# Nanobody recognition of a Clostridium transcriptional regulatory protein

The target is a transcriptional regulatory protein from Clostridium, or possibly one domain of it.

Target sequence: MRERIRYMRAIYSLTQKEIGNALGCAKQYITNIEKNRVNATDEKLEEILLITVKLGEAKKHGNFDEIMQELINTRKEIIEKEK

Starting nanobody, numbered sequentially along the chain: QVQLQESGGGLVQAGGSLTLSCAVSGLTFSLYSMGWFRQAPGKEREFVAAIDRDGGVTYYTDSVKGRFTISRDNAKNTVFLQMNSLKPEDTAVYYCAALEPGEDYITGTPDDYDYWGQGTQVTVSS

Predicted structure:
């Protein structure tokens, strides 16, 4: 799974910071996962892969900024509901 | 108002096991990353284990890998440390700590943590 995340990110020319922005996590969080410096559940790895593909497809279709903002807004709504 | 309370410490023989618990109140627990630290007499507080907000990512100091497991139950506002194959060098006061909301982040740096418990003593004999 980690190798697939790194591979898909490279194919789509996405940075670890871009993935982190969409997930609400620091760049180092993504780096540590890709380099196997931390343990991660299959569910977490699937989440990162799905976000990577979604951003990659948005980049191909010229919708990157729109999709990024949508992901950020959705996360903010979830956090506000939990407060 | 924020309270972190450790429990489950005690005296155990080498090779034994203990489960530490940390009950958290006064904050929205599911928004916090959590860590366990320990301090032996005359030493600085050192990192043991950390867990992100939903438990999807964990990180351990090298000396406890394969022996200790950090976990959390967000419905119970509790973080746990299962300690197996205990050694005399594991003897310390164990502290739980909470990392304030922001970007999801996992860290072994004590200064990054904003709230700390009172500590529970673990003593491993033999």
């Amino acid at each position: 799974m980690r190798e697939r995340i790194r591979y898909m990110r490279a194919i789509y020319s996405l940075t670890q910071k871009e993935i982190g922005n969409a997930l609400g996590c620091a760049k180092q969080y993504i780096t540590n996962i890709e380099k196997n410096r931390v343990n991660a559940t299959d569910e977490k790895l699937e989440e990162i892969l799905l976000i990577t593909v979604k951003l990659g497809e948005a980049k191909k279709h010229g919708n990157f900024d729109e999709i990024m903002q949508e992901l950020i807004n959705t996360r903010k709504e979830i956090i506000e509901k939990e407060k | 108002q924020v309270q972190l309370q450790e429990s489950g410490g005690g005296l155990v023989q080498a090779g034994g096991s203990l489960t530490l618990s940390c009950a958290v109140s006064g904050l929205t627990f599911s928004l916090y990353s959590m860590g366990w630290f320990r301090q032996a007499p005359g030493k600085e507080r050192e990192f043991v284990a950390a867990i992100d907000r939903d438990g999807g990512v964990t990180y351990y100091t090298d000396s406890v890998k394969g022996r200790f497991t950090i976990s959390r139950d967000n419905a119970k506002n509790t973080v746990f440390l299962q300690m197996n194959s205990l050694k005399p060098e594991d003897t310390a006061v164990y502290y739980c700590a909470a990392l304030e909301p922001g970007e999801d982040y996992i860290t072994g740096t004590p200064d990054d943590y904003d709230y700390w418990g009172q500590g529970t003593q673990v003593t491993v004999s033999s």

All structures and outcomes here are predictions from a structural model, plausible but untested by experiment.

## Trial 1: p.Val57Ser

Val57, in the nanobody's CDR2, packs against the target's Tyr29, Ile33 and Val38. Replacing it with serine is predicted to destabilize the complex greatly, so the starting design remains the parent, the best design so far. The model finds no reliable binding mode. A small hydroxyl-bearing side chain is probably a poor cover for this largely nonpolar patch.

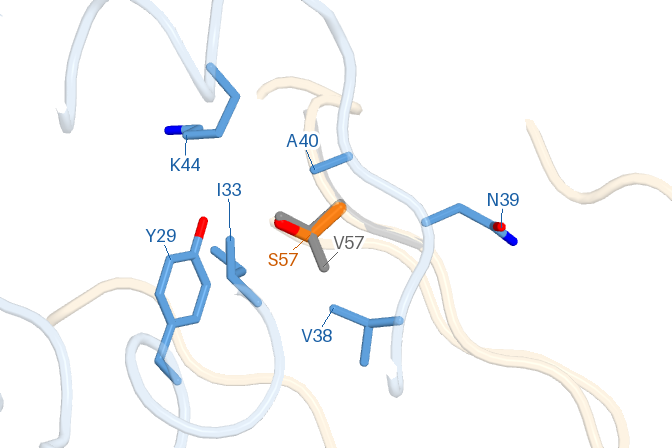
The p.Val57Ser mutation, overlaid on the parent's pose near target Tyr29, Ile33 and Val38, with the old side chain gray, the new one orange and target residues blue. The close-ups each come from a single predicted structure, whose polar contacts are dashed; a bond that most other predictions lack is treated as absent in the text.

## Trial 2: p.Gly55Pro

Gly55 of CDR2 only grazes the target's Thr41. With proline here, the nanobody comes out far behind in the prediction and cannot be placed with confidence. So little contact is at stake that the cause probably lies in the backbone: proline's ring forbids many conformations open to glycine and may distort the loop.

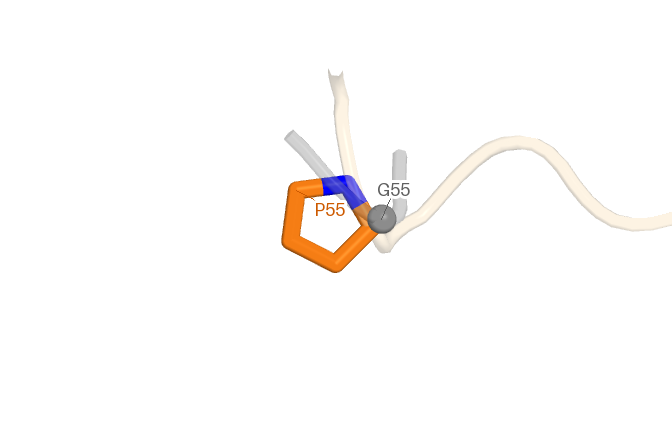
The p.Gly55Pro mutation, overlaid on the parent's pose, with no target residue near enough to be drawn.

## Trial 3: p.Gly56Tyr

Gly56, also in CDR2, forms a main-chain hydrogen bond with the backbone of the target's Thr41. The tyrosine variant is less likely to bind, by the model, and its position on the target is uncertain. The long phenolic side chain may fit poorly here, though no dependable contacts are available to show why.

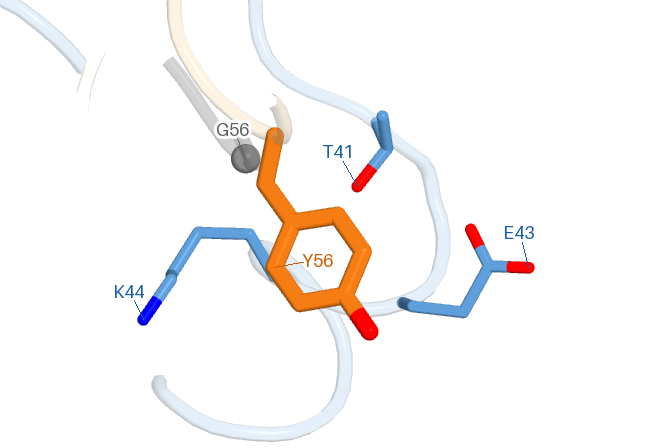
The p.Gly56Tyr mutation beside target Thr41, Glu43 and Lys44.

## Trial 4: p.Asp52Glu/p.Val57Ser/p.Glu103Ser

In CDR2, Asp52 hydrogen-bonds to and rests against the target's Tyr29, while Val57 covers Tyr29, Ile33 and Val38. Glu103 of CDR3 lies against the target's Cys25 and hydrogen-bonds to the backbone of Ala26. Together, the mutations are predicted to destabilize the complex severely, leaving no convincing pose. Serine at 57 was already very costly alone, so the other two cannot be judged.

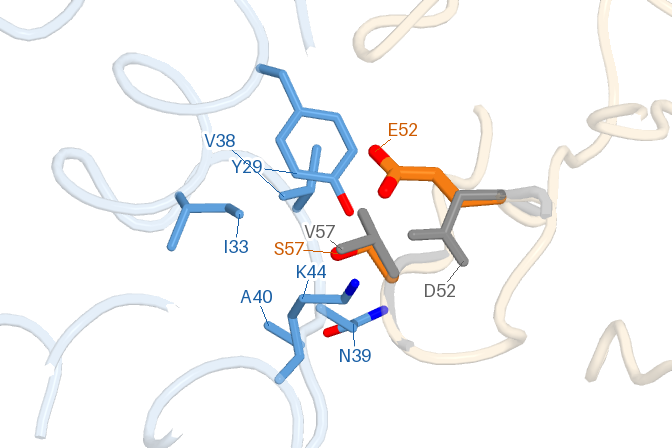
The p.Val57Ser and p.Asp52Glu mutations, overlaid on the parent's pose near target Tyr29, Ile33 and Val38.

## Trial 5: p.Gly56His

Histidine now replaces Gly56, the nanobody's backbone partner for the target's Thr41. This variant comes out ahead in the prediction and becomes the parent.

His56 keeps the backbone bond, adds a hydrogen bond to Thr41, and packs against the target's Thr41, Glu43 and Lys44. These gains apparently outweigh losses elsewhere: Val57 leaves the target's Ile33, and Glu103 gives up its hydrogen bond to Ala26. The imidazole ring, smaller than tyrosine's and able to donate or accept hydrogen bonds, may be the better match for this polar surface.

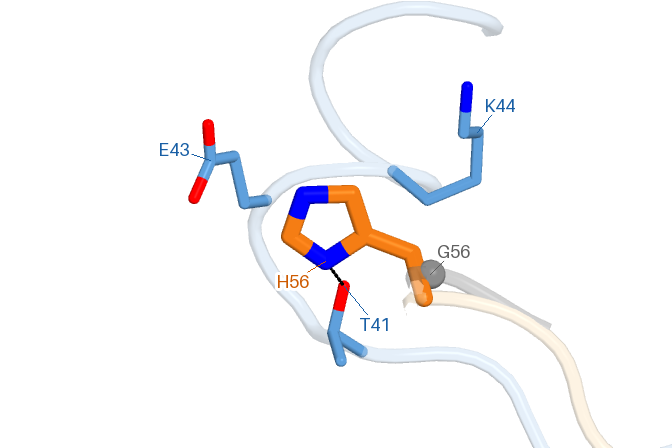
The p.Gly56His mutation beside target Thr41, Glu43 and Lys44.

## Trial 6: p.Val57Tyr

In the new parent, Val57 sits against the target's Val38 and Ala40. Tyrosine in its place makes the nanobody much less likely to bind, by the model, and no well-defined complex emerges. Serine was probably too small and polar for this site, whereas an aromatic ring is probably too bulky.

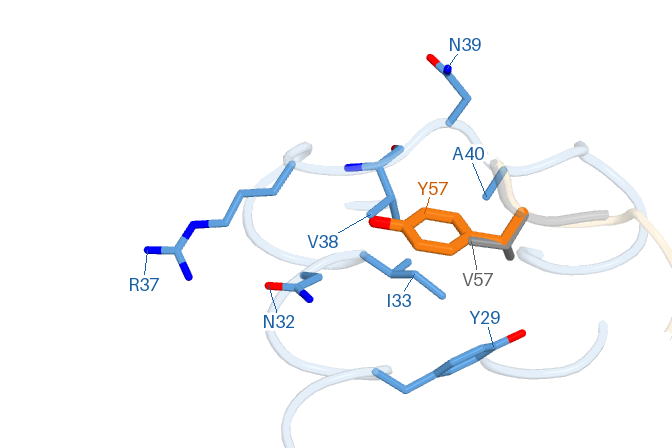
The p.Val57Tyr mutation, overlaid on the parent's pose near target Tyr29, Ile33, Val38 and Ala40.

## Trial 7: p.Tyr32Arg/p.His56Gly/p.Tyr105Arg

Tyr32 of CDR1 has no consistent contact with the target. His56 engages the target's Thr41, Glu43 and Lys44, and Tyr105 of CDR3 brushes its Ala26, Gln28 and Tyr29. The combination is predicted to stabilize the complex greatly, and it is carried forward as the parent.

Arg32 also makes no lasting contact, Gly56 keeps only the backbone bond to Thr41, and Arg105 packs against Ala26. Val57 leaves Ala40 and again covers Tyr29, Ile33 and Val38, while Glu103 now forms a salt bridge with the target's Lys17.

Restoring glycine alone would simply recreate the starting design, so the gain must involve one or both arginines, although their shares cannot be separated. Their sparse contacts do little to explain it, and an indirect effect on loop shape or overall charge is possible.

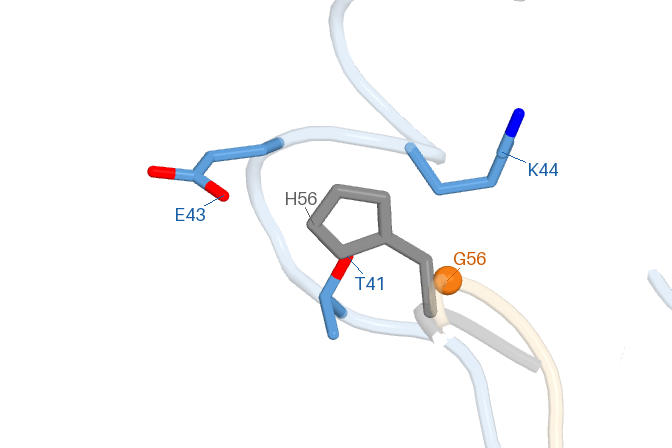
The p.His56Gly mutation beside target Thr41, Glu43 and Lys44.

## Trial 8: p.Thr28Glu/p.Ser30Asp/p.Glu103Tyr

In CDR1, Thr28 skims the target's Lys83 and Ser30 hydrogen-bonds to its Glu82. Glu103 pairs with the target's Lys17 and lies against Cys25 and Ala26. The triple mutant falls far behind in the prediction, with no trustworthy placement. Aspartate at 30 could repel Glu82, and tyrosine at 103 cannot form a salt bridge, but no single mutation can be assigned the loss.

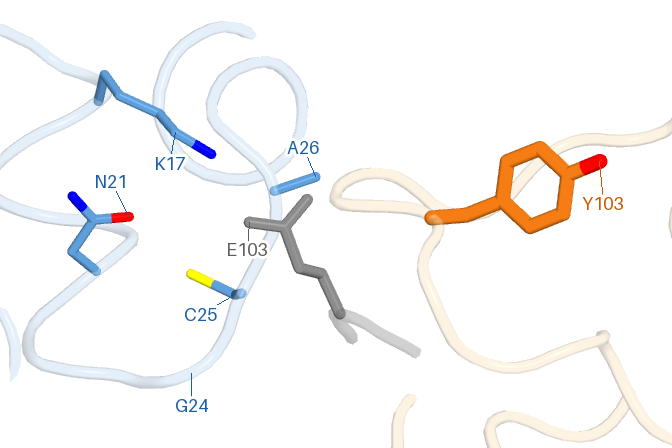
The p.Glu103Tyr mutation, overlaid on the parent's pose near target Lys17, Cys25 and Ala26.

## Trial 9: p.Thr58Ile

Thr58 of CDR2 hydrogen-bonds to the target's Asn39 through both its backbone and its side chain. Isoleucine here is predicted to destabilize the complex. The backbone pairing survives, but the side-chain bond disappears. Both residues branch at the β-carbon, which suggests that threonine's hydroxyl is the useful feature.

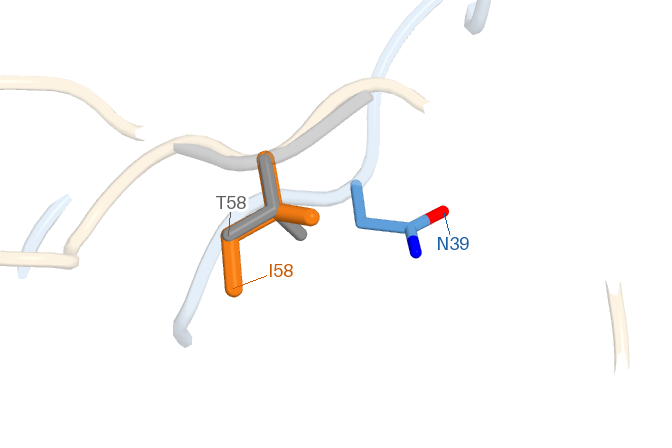
The p.Thr58Ile mutation beside target Asn39.

## Trial 10: p.Ser30Arg/p.Leu31Arg/p.Thr58Lys

Ser30 hydrogen-bonds to the target's Glu82, its CDR1 neighbor Leu31 rests on the target's Ile79, and Thr58 bonds to Asn39. By the model, the variant with all three made basic is far less likely to bind.

Arg30 packs against Glu82, forms a salt bridge with it and hydrogen-bonds to its backbone. Arg31 still touches Ile79 but brings positive charge near the target's Lys83, and Lys58 retains only the backbone bond to Asn39. Repulsion and the lost hydroxyl may both contribute. An attractive new salt bridge does not guarantee a better design.

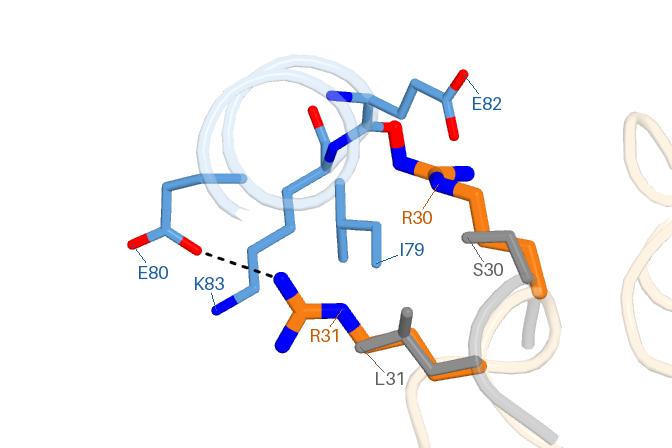
The p.Leu31Arg and p.Ser30Arg mutations near target Ile79, Glu82 and Lys83.

## Trial 11: p.Val57Gln

Glutamine takes the place of Val57 against the target's Tyr29, Ile33 and Val38. The prediction puts this variant far behind the parent and settles on no pose. A longer, flexible side chain ending in a polar amide probably suits neither the shape nor the chemistry of the patch.

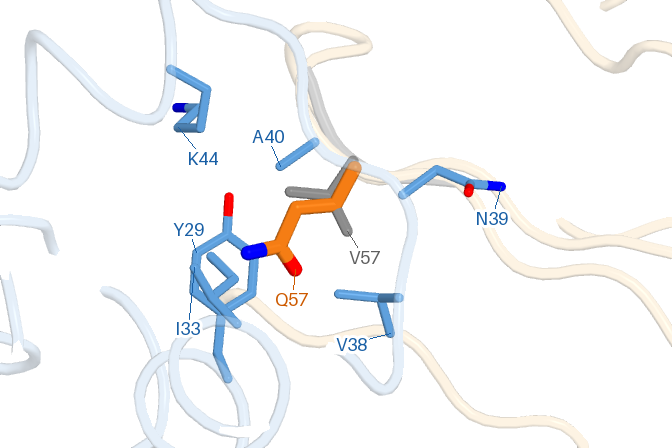
The p.Val57Gln mutation, overlaid on the parent's pose near target Tyr29, Ile33 and Val38.

## Trial 12: p.Val57Asp/p.Thr58Leu/p.Glu103Thr

These mutations alter Val57 on the target's nonpolar patch, Thr58 at the target's Asn39, and Glu103 at its Lys17, Cys25 and Ala26. A large destabilization is predicted, and the binding mode is unresolved. Burying aspartate's charge among nonpolar residues would be costly, but the hydroxyl at 58 and the carboxylate at 103 vanish too, so the causes are entangled.

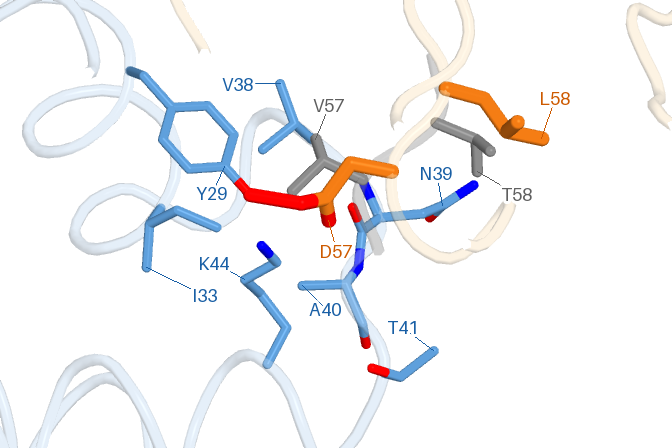
The p.Val57Asp and p.Thr58Leu mutations near target Tyr29, Ile33, Val38 and Asn39.

## Trial 13: p.Val57Met

Methionine offers a different nonpolar side chain where Val57 meets the target's Tyr29, Ile33 and Val38. The variant is much less likely to bind, by the model. Met57 touches the same residues, so the contacts do not explain the loss. Taken with serine, tyrosine and glutamine, it suggests that the site needs valine's compact, branched shape as well as its hydrophobicity.

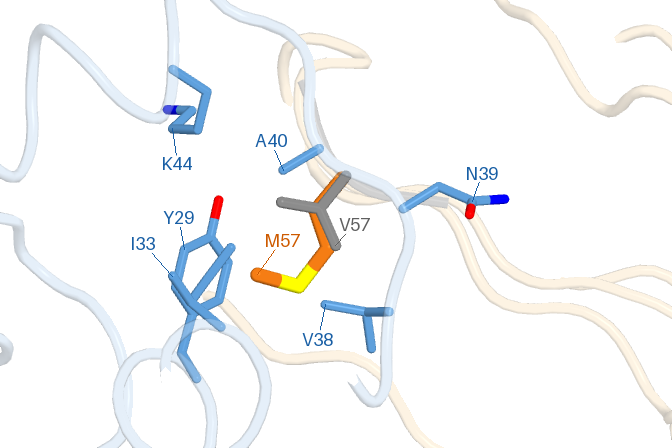
The p.Val57Met mutation against target Tyr29, Ile33 and Val38.

## Trial 14: p.Glu103Leu

Glu103 combines a salt bridge to the target's Lys17 with packing on Cys25 and Ala26. The leucine variant comes out about level in the prediction, and the parent is retained. Leu103 loses the charge pair but packs against the target's Gly24, Cys25 and Ala26. Nonpolar contact with this loop apparently compensates, or the salt bridge contributes little to begin with.

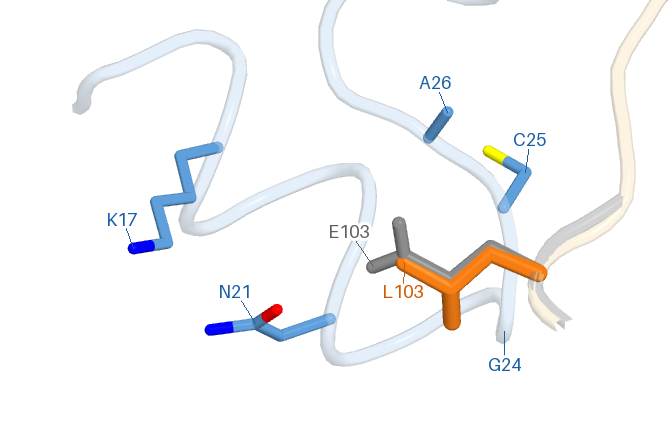
The p.Glu103Leu mutation near target Lys17, Gly24, Cys25 and Ala26.

## Trial 15: p.Val57Ser/p.Leu99Ser/p.Glu103Ser

Serines replace Val57 on the target's nonpolar patch, Leu99 of CDR3, which has no regular target contact, and Glu103 beside the target's Lys17, Cys25 and Ala26. The set is predicted to destabilize the complex sharply, and the model cannot place the nanobody reliably. As in trial 4, serine at 57 could be enough to account for this, leaving the CDR3 mutations unassessed.

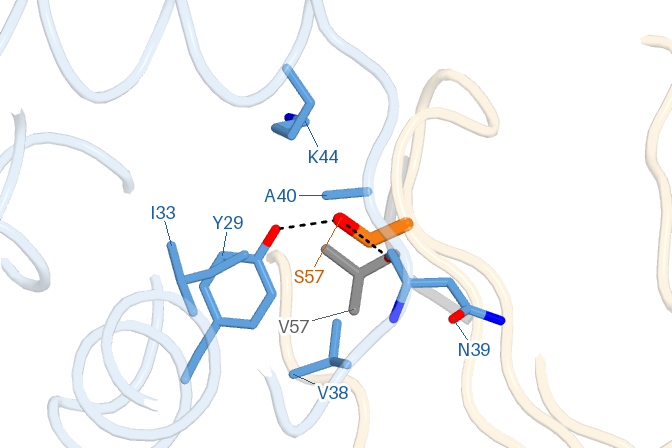
The p.Val57Ser mutation near target Tyr29, Ile33 and Val38.

## Trial 16: p.Glu103Arg

This mutation reverses the charge of Glu103, which pairs with the target's Lys17 and rests on Cys25 and Ala26. The variant comes out far behind in the prediction.

Arg103 holds no stable contact with the target, and neighboring Asp104 loses its backbone bond to the target's Gly24, although Val57 gains contact with Ala40. Since neutral leucine is tolerated, the missing salt bridge is unlikely to be the whole cause. More probably, repulsion from Lys17 drives the arginine away and loosens CDR3.

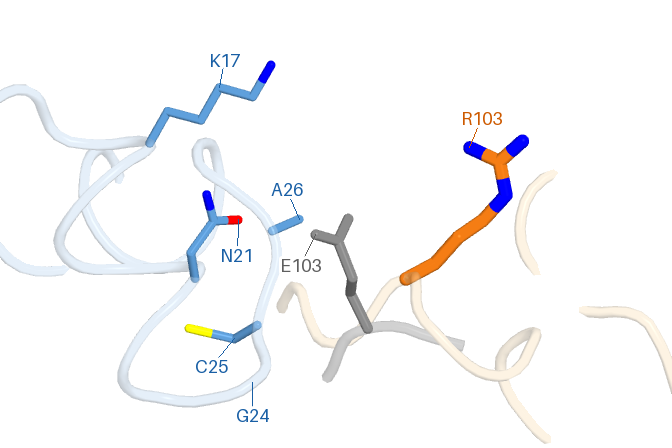
The p.Glu103Arg mutation near target Lys17, Gly24, Cys25 and Ala26.

## Trial 17: p.Arg53Glu

Arg53 of CDR2 makes only glancing contact with the target's Gly24. With glutamate here, the model finds the nanobody far less likely to bind.

Glu53 forms a salt bridge with the target's Arg75, and the interface rearranges. Glu103 gains a backbone bond with the target's Ala26, while Arg105 bonds to the backbone of Leu23 and packs on Cys25. However, Asp52 no longer packs on the target's Tyr29, and Asp104 loses both its backbone bond to Gly24 and its packing on Cys25. The new contacts seem to come at the expense of more valuable ones.

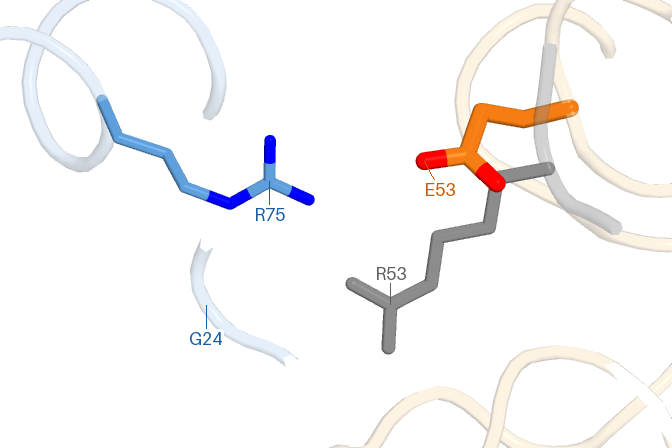
The p.Arg53Glu mutation near target Gly24 and Arg75.

## Trial 18: p.Leu31His

Leu31 of CDR1 lies against Ile79, in a helix near the target's C-terminus. Histidine in its place is predicted to destabilize the complex. His31 still touches Ile79, so no lost contact accounts for the result, but a flat, polar ring is probably a poorer partner for isoleucine than an aliphatic side chain is.

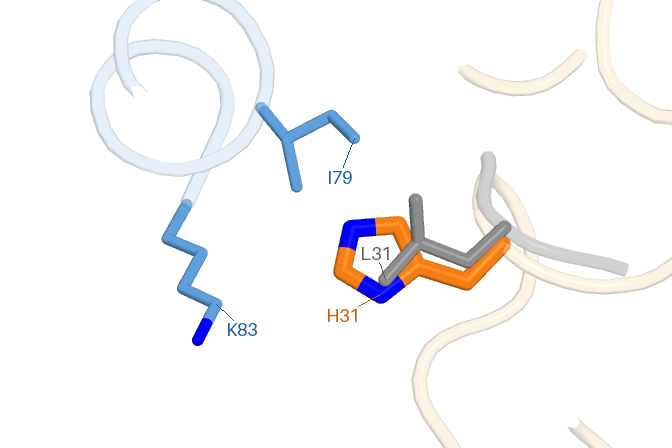
The p.Leu31His mutation near target Ile79 and Lys83.

## What the target asks of a binder

The best design is that of trial 7, which differs from the start by p.Tyr32Arg/p.Tyr105Arg. It comes out far ahead of the starting nanobody in the prediction, and its interface is modelled with confidence.

Final sequence: QVQLQESGGGLVQAGGSLTLSCAVSGLTFSLRSMGWFRQAPGKEREFVAAIDRDGGVTYYTDSVKGRFTISRDNAKNTVFLQMNSLKPEDTAVYYCAALEPGEDRITGTPDDYDYWGQGTQVTVSS

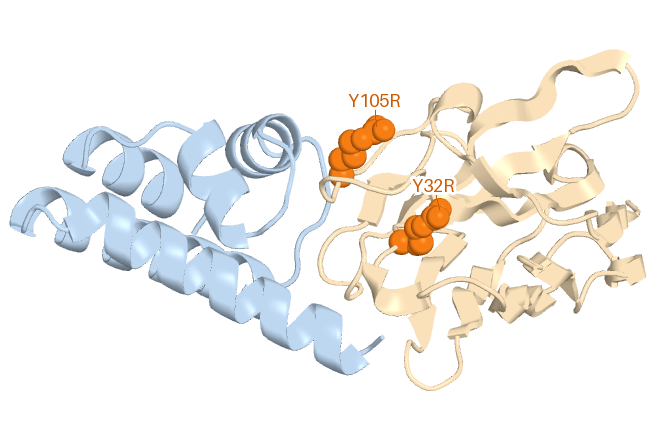
The whole final complex, with the target pale blue, the nanobody pale orange and the side chains that differ from the start as orange spheres.

The predictions favor a CDR2 that fits closely along the target's Val38–Thr41 loop. Position 57 needs compact, nonpolar valine against the target's Tyr29, Ile33 and Val38, and every replacement tried fares far worse. Gly56 and Thr58 pair their backbones with the target's Thr41 and Asn39, and the hydroxyl at 58 appears worth keeping. Histidine at 56 improves on the starting design but is untested with the added arginines. Asp52 on the target's Tyr29, Asp54 on Lys44 (though close to the like-charged Glu47) and Tyr59 on Val38 also contribute contacts, but none is tested alone.

In CDR3, the predictions favor preserving Asp104's backbone bonds to the target's Gly24 and Ala26, with glutamate or leucine at 103 lying against that loop. In CDR1, they favor aliphatic Leu31 on the target's Ile79, beside Ser30 bonded to Glu82. The arginines at 32 and 105 are best kept together, since their separate effects are unknown.

The predictions argue against proline at 55, tyrosine at 56, histidine at 31 and charge reversal at 53 or 103. A new salt bridge is a poor trade if it disturbs the backbone pairing and close packing that appear to hold this complex together.